The target is a DUF4258 domain-containing protein, possibly just one domain of it.

Target sequence: MDSPSNRSRTLSEVIPDFGFHKITIRRHAFEQMYIRRISEDDIEEIILTGKVIEQYPDDYPLPSYLICGFARARMLHVVAAFNCDAGDIIVITAYEPDDDHFVSGKTRREL

Starting nanobody, numbered sequentially along the chain: QVQLQESGGGLVQPGGSLRLSCAASGDVSSIKLSGWYRQSPGKQRELVATINTEGITNHVYSVKGRFTISRENAKNAWYLQMNSLKPEDTGVYYCHAFLLTGERSWGQGTQVTVSS

Structure prediction before any mutation:
Amino acid sequence: MDSPSNRSRTLSEVIPDFGFHKITIRRHAFEQMYIRRISEDDIEEIILTGKVIEQYPDDYPLPSYLICGFARARMLHVVAAFNCDAGDIIVITAYEPDDDHFVSGKTRREL
Amino acid sequence: QVQLQESGGGLVQPGGSLRLSCAASGDVSSIKLSGWYRQSPGKQRELVATINTEGITNHVYSVKGRFTISRENAKNAWYLQMNSLKPEDTGVYYCHAFLLTGERSWGQGTQVTVSS
Repeated sequence: MDSPSNRSRTLSEVIPDFGFHKITIRRHAFEQMYIRRISEDDIEEIILTGKVIEQYPDDYPLPSYLICGFARARMLHVVAAFNCDAGDIIVITAYEPDDDHFVSGKTRREL
Repeated sequence: QVQLQESGGGLVQPGGSLRLSCAASGDVSSIKLSGWYRQSPGKQRELVATINTEGITNHVYSVKGRFTISRENAKNAWYLQMNSLKPEDTGVYYCHAFLLTGERSWGQGTQVTVSS
């Protein structure tokens, strides 16, 4: 019997005093979005409405977050870092989750 | 189907205040996230602020501390209180909703002009 310890939270609920100036897309993420037909509007929707399902506080150079949500009826994952000094959300990658790596798109399988 | 209608725009001097209102009708229970976007002359439309169904807000840095989004659940309405207005805030302000269906709903826009 699995019992989540806490309800899933949005990025703005996870980061204190959250705010941002812009969303910056790294080249790798932009290439993956092109291949997977993910638009910048899709990314914005996931950032604003999605739920943080994993956190990577030790990521270098910045802590990052795995965000799961829906855009245009597609379940998407967005991995993003937040630069609080500049107010940037930095998109590292984006993809549709698959059953090889996640159960129901939300719970990472053991490798 | 959700319909959104803005009001409250106008002409104001720098340093002044305005309060925008958005009234939602139709299938309002389908609204996942409420917000405001704006479009300044010669620029692309940009996010201003959002508020979710639990009242958690997000403001972009250019307005943080000056603008406050709020929500009135009983009226299916949300508001943007705009204080310390600057000429850079001039533009058409659109209320916006992300729906549970994956669709977005937009208002028609209300003009805000901050003349120096």

Every structure and binding outcome here came from computer prediction, and none was measured.

## Step 1: F98Y

Against the target, the F98Y form was predicted to perform better than the starting design. In the binder's CDR3 loop, F98 had rested on target helix residues E45, L48 and T49. Tyrosine kept the contact with E45 and made a hydrogen bond to the target's E44, though it no longer packed against L48 and T49. Its hydroxyl probably suited this acidic surface by giving a carboxylate a hydrogen-bond donor. F98Y was carried forward.

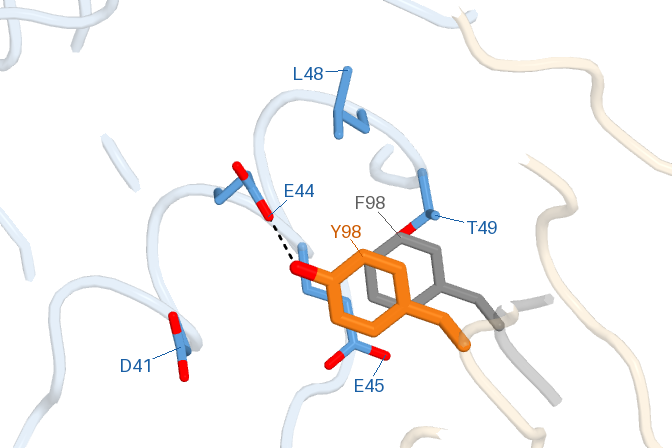
F98Y near target residues D41, E44, E45, L48 and T49, with the old side chain in gray, the new one in orange and the target's residues in blue. These views use one predicted model apiece and draw its polar contacts as dashes; the text goes by what most predictions agree on, which may be fewer bonds.

## Step 2: L33I

The binder bearing L33I fell far short of the best design so far in the predictions. L33, in CDR1, had packed against the target's L48 and T49, but with isoleucine the complex could not be modelled with confidence. The two side chains are equal in size and similarly greasy, so shape may have mattered: isoleucine branches closer to the backbone. Leucine stayed.

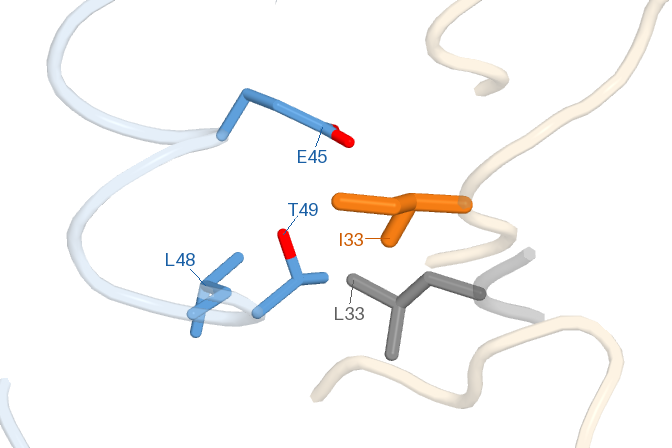
L33I beside target residues E45, L48 and T49.

## Step 3: I56V

I56V was an affinity-neutral change in the model. This CDR2 side chain leaned on the target's E13 both before and after losing a carbon, which suggested that the extra reach contributed little. The mutation was not kept.

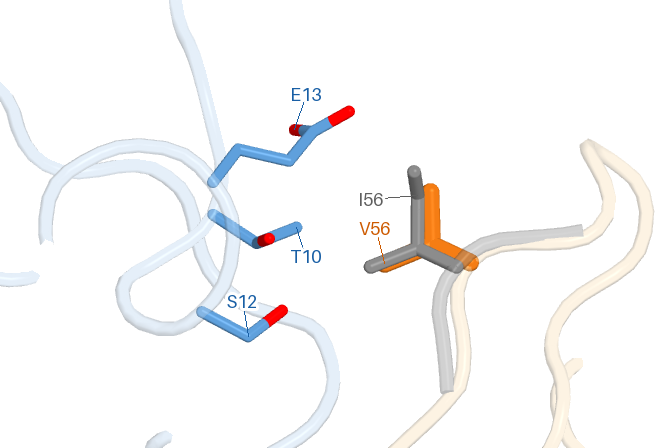
I56V with target residues T10, S12 and E13.

## Step 4: Y98E

With Y98E, the predicted interaction suffered badly. The binder's tyrosine had hydrogen-bonded to target E44 and packed against E45, whereas glutamate gave no reliable pose. A negative charge facing those acids was a likely liability, and the ring was gone too. Y98 remained.

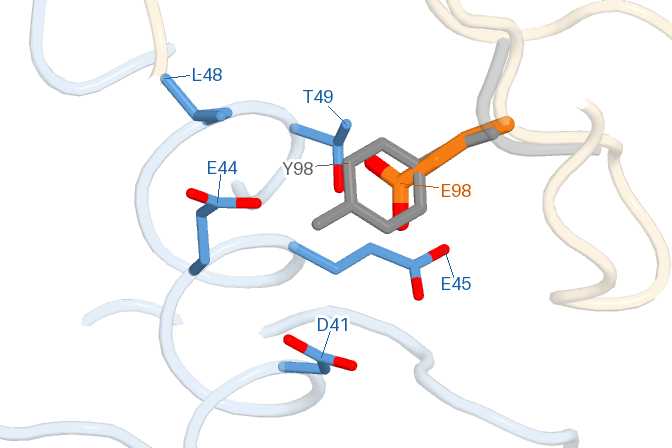
Y98E laid onto the earlier design's pose, near target residues D41, E44, E45, L48 and T49.

## Step 5: N52D and L99F

The model suggested that N52D and L99F together left affinity far lower than before, with no dependable pose. The binder's N52, in CDR2, had made no consistent contact with the target, and L99, in CDR3, had only grazed target E45. Such marginal contacts did not explain the drop. Either the added charge or the added bulk could have been responsible, and both mutations were discarded.

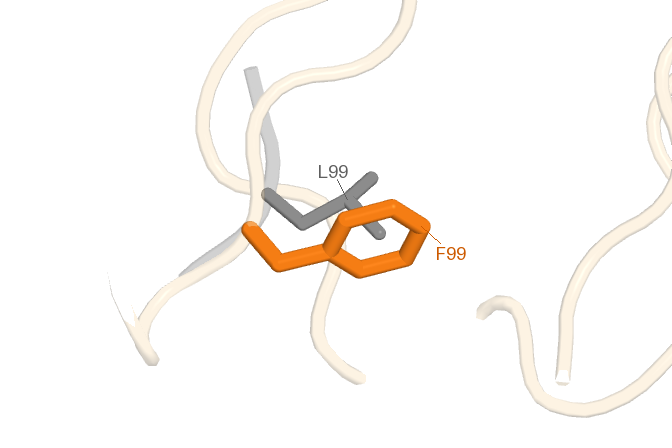
L99F, with no target residue close enough to be drawn.

## Step 6: N58L

The N58L form was predicted to bind better than the best design so far. In CDR2, asparagine had lain against the target's F18 and L48; leucine packed against F18 and F20 in a target loop. A hydrophobic side chain was plausibly a better neighbour for those aromatic rings than a polar amide.

The rest of the interface adjusted. The binder's I56 met target S12, and Y98 settled onto target L48 and T49. Meanwhile, the binder's K32 and K64 lost hydrogen bonds to the target backbone at F70 and F18, respectively. N58L joined F98Y in the design.

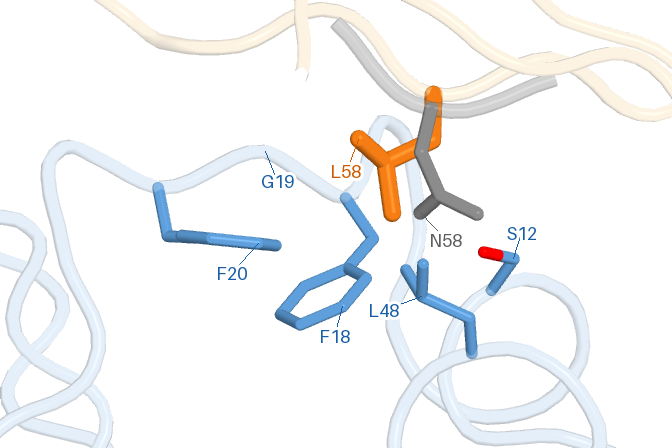
N58L among target residues S12, F18, G19, F20 and L48.

## Step 7: L33N and Y98E

The binder carrying L33N and Y98E underperformed the best design so far by a wide predicted margin, and its placement became uncertain. Its L33 and Y98 had both covered the target's L48 and T49, with Y98 also touching E45. The pair replaced that packing surface with an amide and an acid. Since Y98E had already done very poorly alone, this said little about L33N itself. Neither was kept.

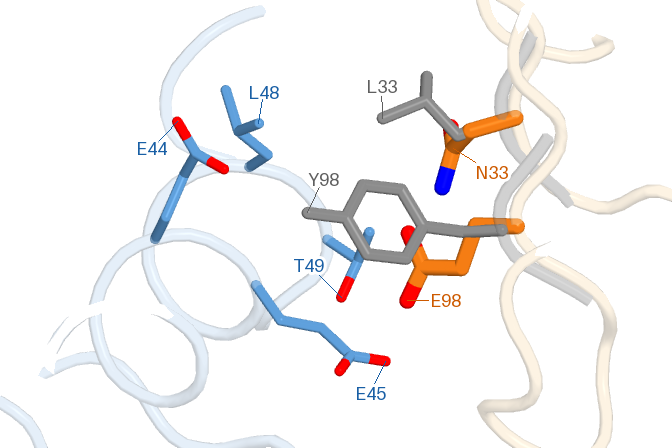
Y98E and L33N laid onto the earlier design's pose, by target residues E44, E45, L48 and T49.

## Step 8: Y98Q

Y98Q was computed to be a strongly affinity-reducing change. The tyrosine's packing against target E45, L48 and T49 gave way to a complex with no trustworthy pose. Glutamine is shaped much like glutamate but is neutral, so charge repulsion could not be the whole story at this position. Perhaps a long, flexible polar side chain fitted the site poorly. Tyrosine stayed.

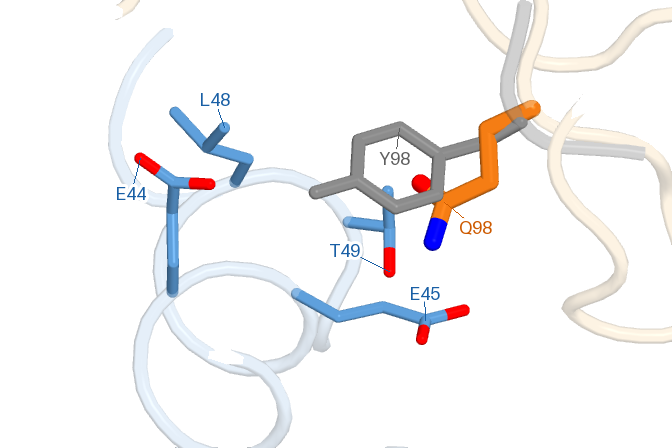
Y98Q laid onto the earlier design's pose, near target residues E44, E45, L48 and T49.

## Step 9: L33F

The modelled interaction between the target and the L33F variant suffered severely. Leucine had fitted against target L48 and T49, while phenylalanine yielded no convincing pose. Together with L33I, this suggested that being hydrophobic was not enough here, and that the site depended on leucine's size and shape. L33 was retained.

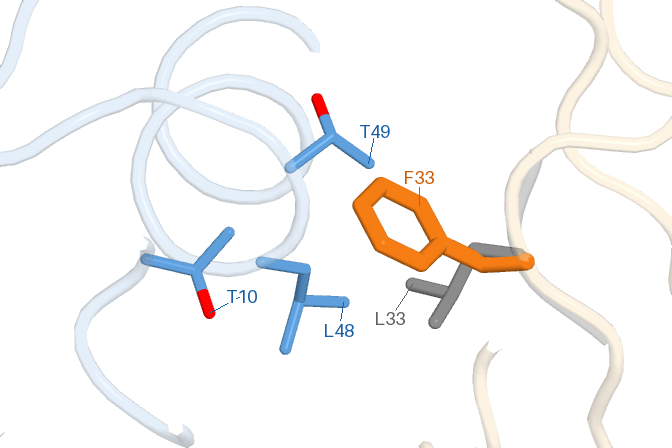
L33F laid onto the earlier design's pose, with target residues T10, L48 and T49.

## Step 10: T57Y

According to the model, T57Y left affinity much lower than before. The binder's T57, in CDR2, had only brushed the target's F18, yet the tyrosine variant could not be placed reliably. So faint a contact did not account for the loss, although a large ring might have disturbed the binder's own loop. The mutation was dropped.

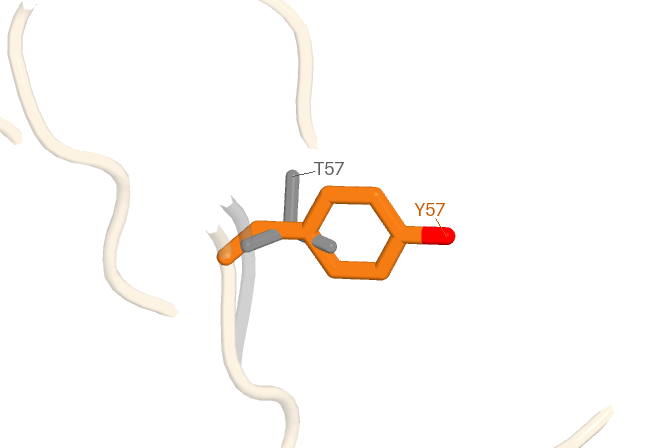
T57Y laid onto the earlier design's pose, with no target residue near enough to be drawn.

## Step 11: R104V

Against the target, the R104V form was expected to perform far worse than the best design so far. R104, in CDR3, had formed a salt bridge with the target's E44, and with valine no clear pose emerged. Valine has neither arginine's positive charge nor its reach, so the result pointed to that salt bridge as an anchor on the acidic helix. Arginine stayed.

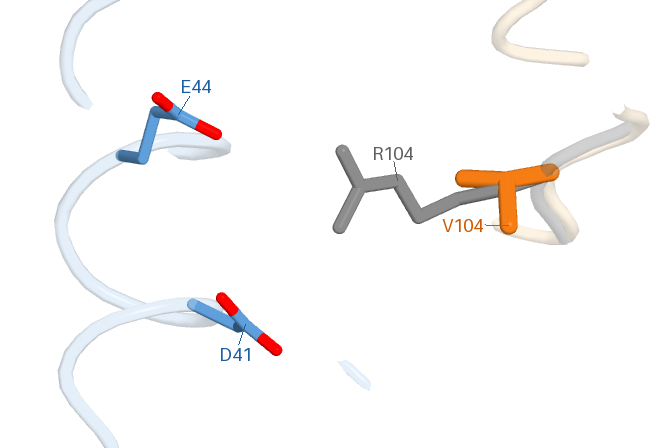
R104V laid onto the earlier design's pose, near target residues D41 and E44.

## Step 12: E54N and Y98S

The binder bearing E54N and Y98S outperformed the best design so far in the predictions. In CDR2, E54 had held a negative charge close to the target's E13; asparagine removed that charge and made only light contact. At binder position 98, tyrosine's packing on target E45, L48 and T49 was replaced by a hydrogen bond from serine to E45.

Elsewhere, the binder's K32 gained a hydrogen bond to target T49, T101 paired backbone to backbone with target A73, and R104 added a salt bridge to target E45. Relief of repulsion could have helped, as could a small hydroxyl side chain that let CDR3 settle differently. Neither mutation was tested alone, so the credit could not be divided, but a ring at position 98 was evidently dispensable in this combination. Both were carried forward alongside N58L.

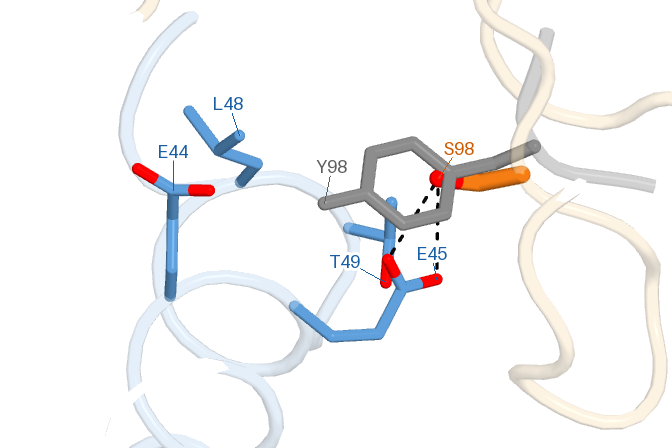
Y98S beside target residues E44, E45, L48 and T49.

## Step 13: N54K and E103L

N54K with E103L was a roughly neutral change for predicted affinity. The binder's K54 formed a salt bridge with target E13, which asparagine had hardly reached. In CDR3, L103 packed against target R72, where glutamate had made only a glancing contact. The binder's framework residue R45 also gained a salt bridge to target D41.

The new contacts brought no net benefit, possibly because exposed salt bridges compete with water, or because the mutations offset each other. Neither was adopted.

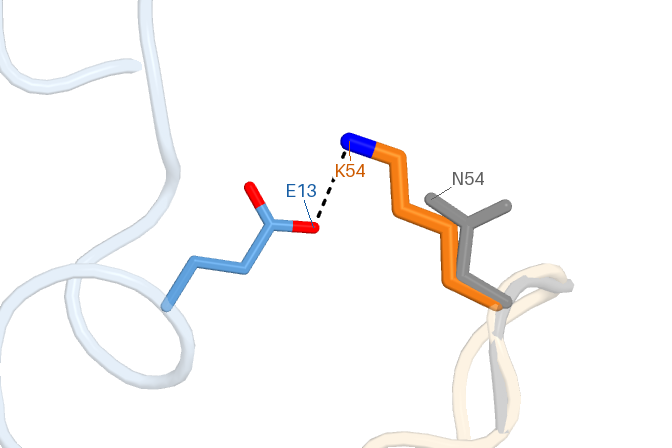
N54K next to target residue E13.

## Step 14: K32P and L58H

With K32P and L58H, the predicted interaction suffered heavily and the pose was no longer dependable. The binder's K32, in CDR1, had packed against and hydrogen-bonded to target T49, while L58 had lain against target F18 and F20. Proline cannot donate that hydrogen bond and constrains the backbone, and histidine brings polarity back to the aromatic patch. Either could have done the damage, and both were set aside.

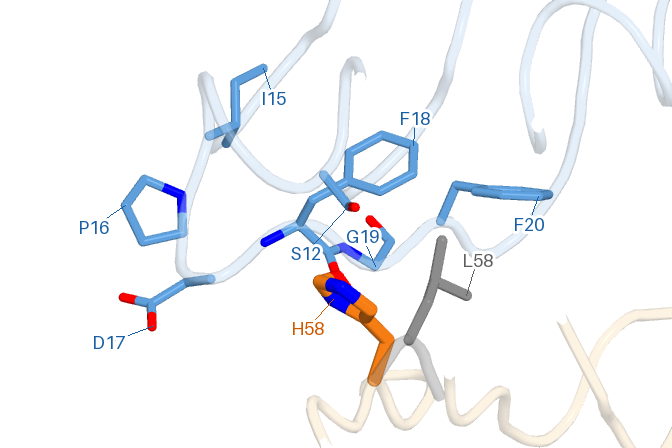
L58H among target residues S12, I15, P16, D17, F18, G19 and F20.

## Step 15: G102I

The model suggested that G102I left affinity lower than before. This CDR3 glycine had made a backbone-to-backbone hydrogen bond with the target's R72. Isoleucine instead packed against target F70, A71, R72 and A73, and the binder's N54 gained a hydrogen bond to target E13.

However, the backbone bond to R72 disappeared, as did the bonds from binder T101 to target A73 and from binder K32 to target T49. Glycine probably allowed a close backbone approach that was worth more than the added packing, and it stayed.

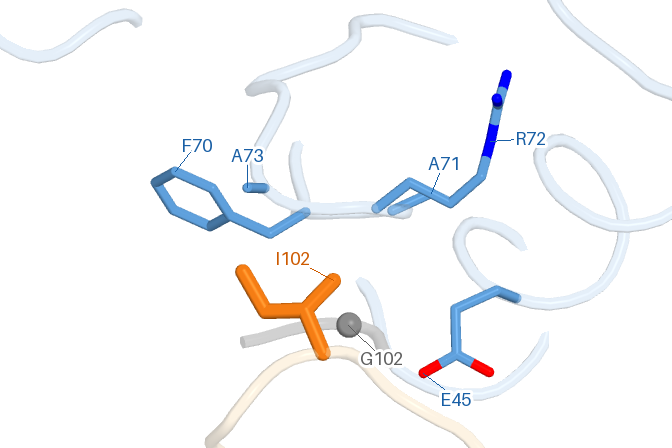
G102I with target residues E45, F70, A71, R72 and A73.

## Step 16: I56T

The I56T form was predicted to perform on a par with the best design so far. Isoleucine had packed against target S12, and threonine touched both S12 and E13. The binder also gained a salt bridge from K32 to target E45 and a hydrogen bond from N54 to target E13, without a clear payoff. As with valine, position 56 seemed tolerant of a smaller branched side chain. The mutation was not kept.

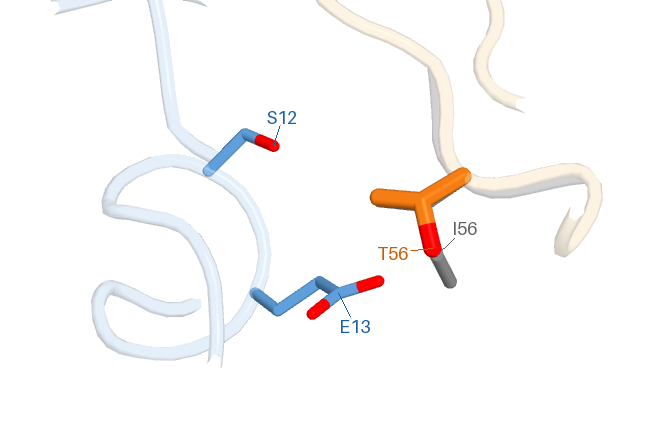
I56T beside target residues S12 and E13.

## The resulting design

The best design overall came from step 12 and differed from the start by E54N, N58L and Y98S. It was predicted to bind far better than the starting nanobody, with a confidently modelled interface.

Final sequence: QVQLQESGGGLVQPGGSLRLSCAASGDVSSIKLSGWYRQSPGKQRELVATINTNGITLHVYSVKGRFTISRENAKNAWYLQMNSLKPEDTGVYYCHASLLTGERSWGQGTQVTVSS

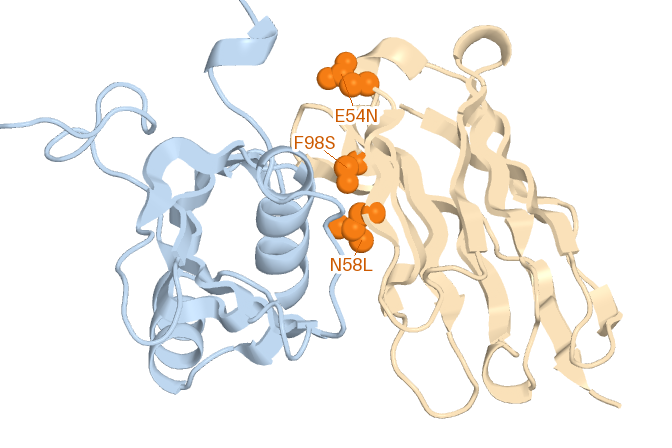
The whole final complex, with the target in pale blue, the binder in pale orange and the side chains that differ from the start as orange spheres.

## What this target wants

The predictions favored positive charge and hydrogen-bond donors opposite the target's acidic D41, E44 and E45. The binder's R104 formed salt bridges with these, while framework Y37 hydrogen-bonded to E44 and S98 to E45. At position 98, the model liked tyrosine, or serine when paired with E54N, and strongly disfavored glutamate and glutamine.

On the target's hydrophobic surface, the predictions favored leucines: binder L33 against L48 and T49, and binder L58 against F18 and F20. Next to L33, the binder's K32 hydrogen-bonded to target T49. Framework residues also contributed, though they were never varied: L47 packed against target F20 and L48, Y61 lay along the target's G19 to H21 loop, and K64 paired with target D17.

Near target R72 and A73, the model preferred backbone pairing through binder T101 and G102, with glycine's small size preserved. Near target S12 and E13, where binder N52 ended up hydrogen-bonding to E13, it was more permissive. Position 56 accepted isoleucine, valine or threonine, and the best-ranked variants had no acid at position 54.

The predictions argued against reshaping L33, replacing R104 with a short nonpolar residue, facing the acidic helix with another acid, or putting a bulky ring at position 57. Extra contacts alone were no guarantee of better predicted binding.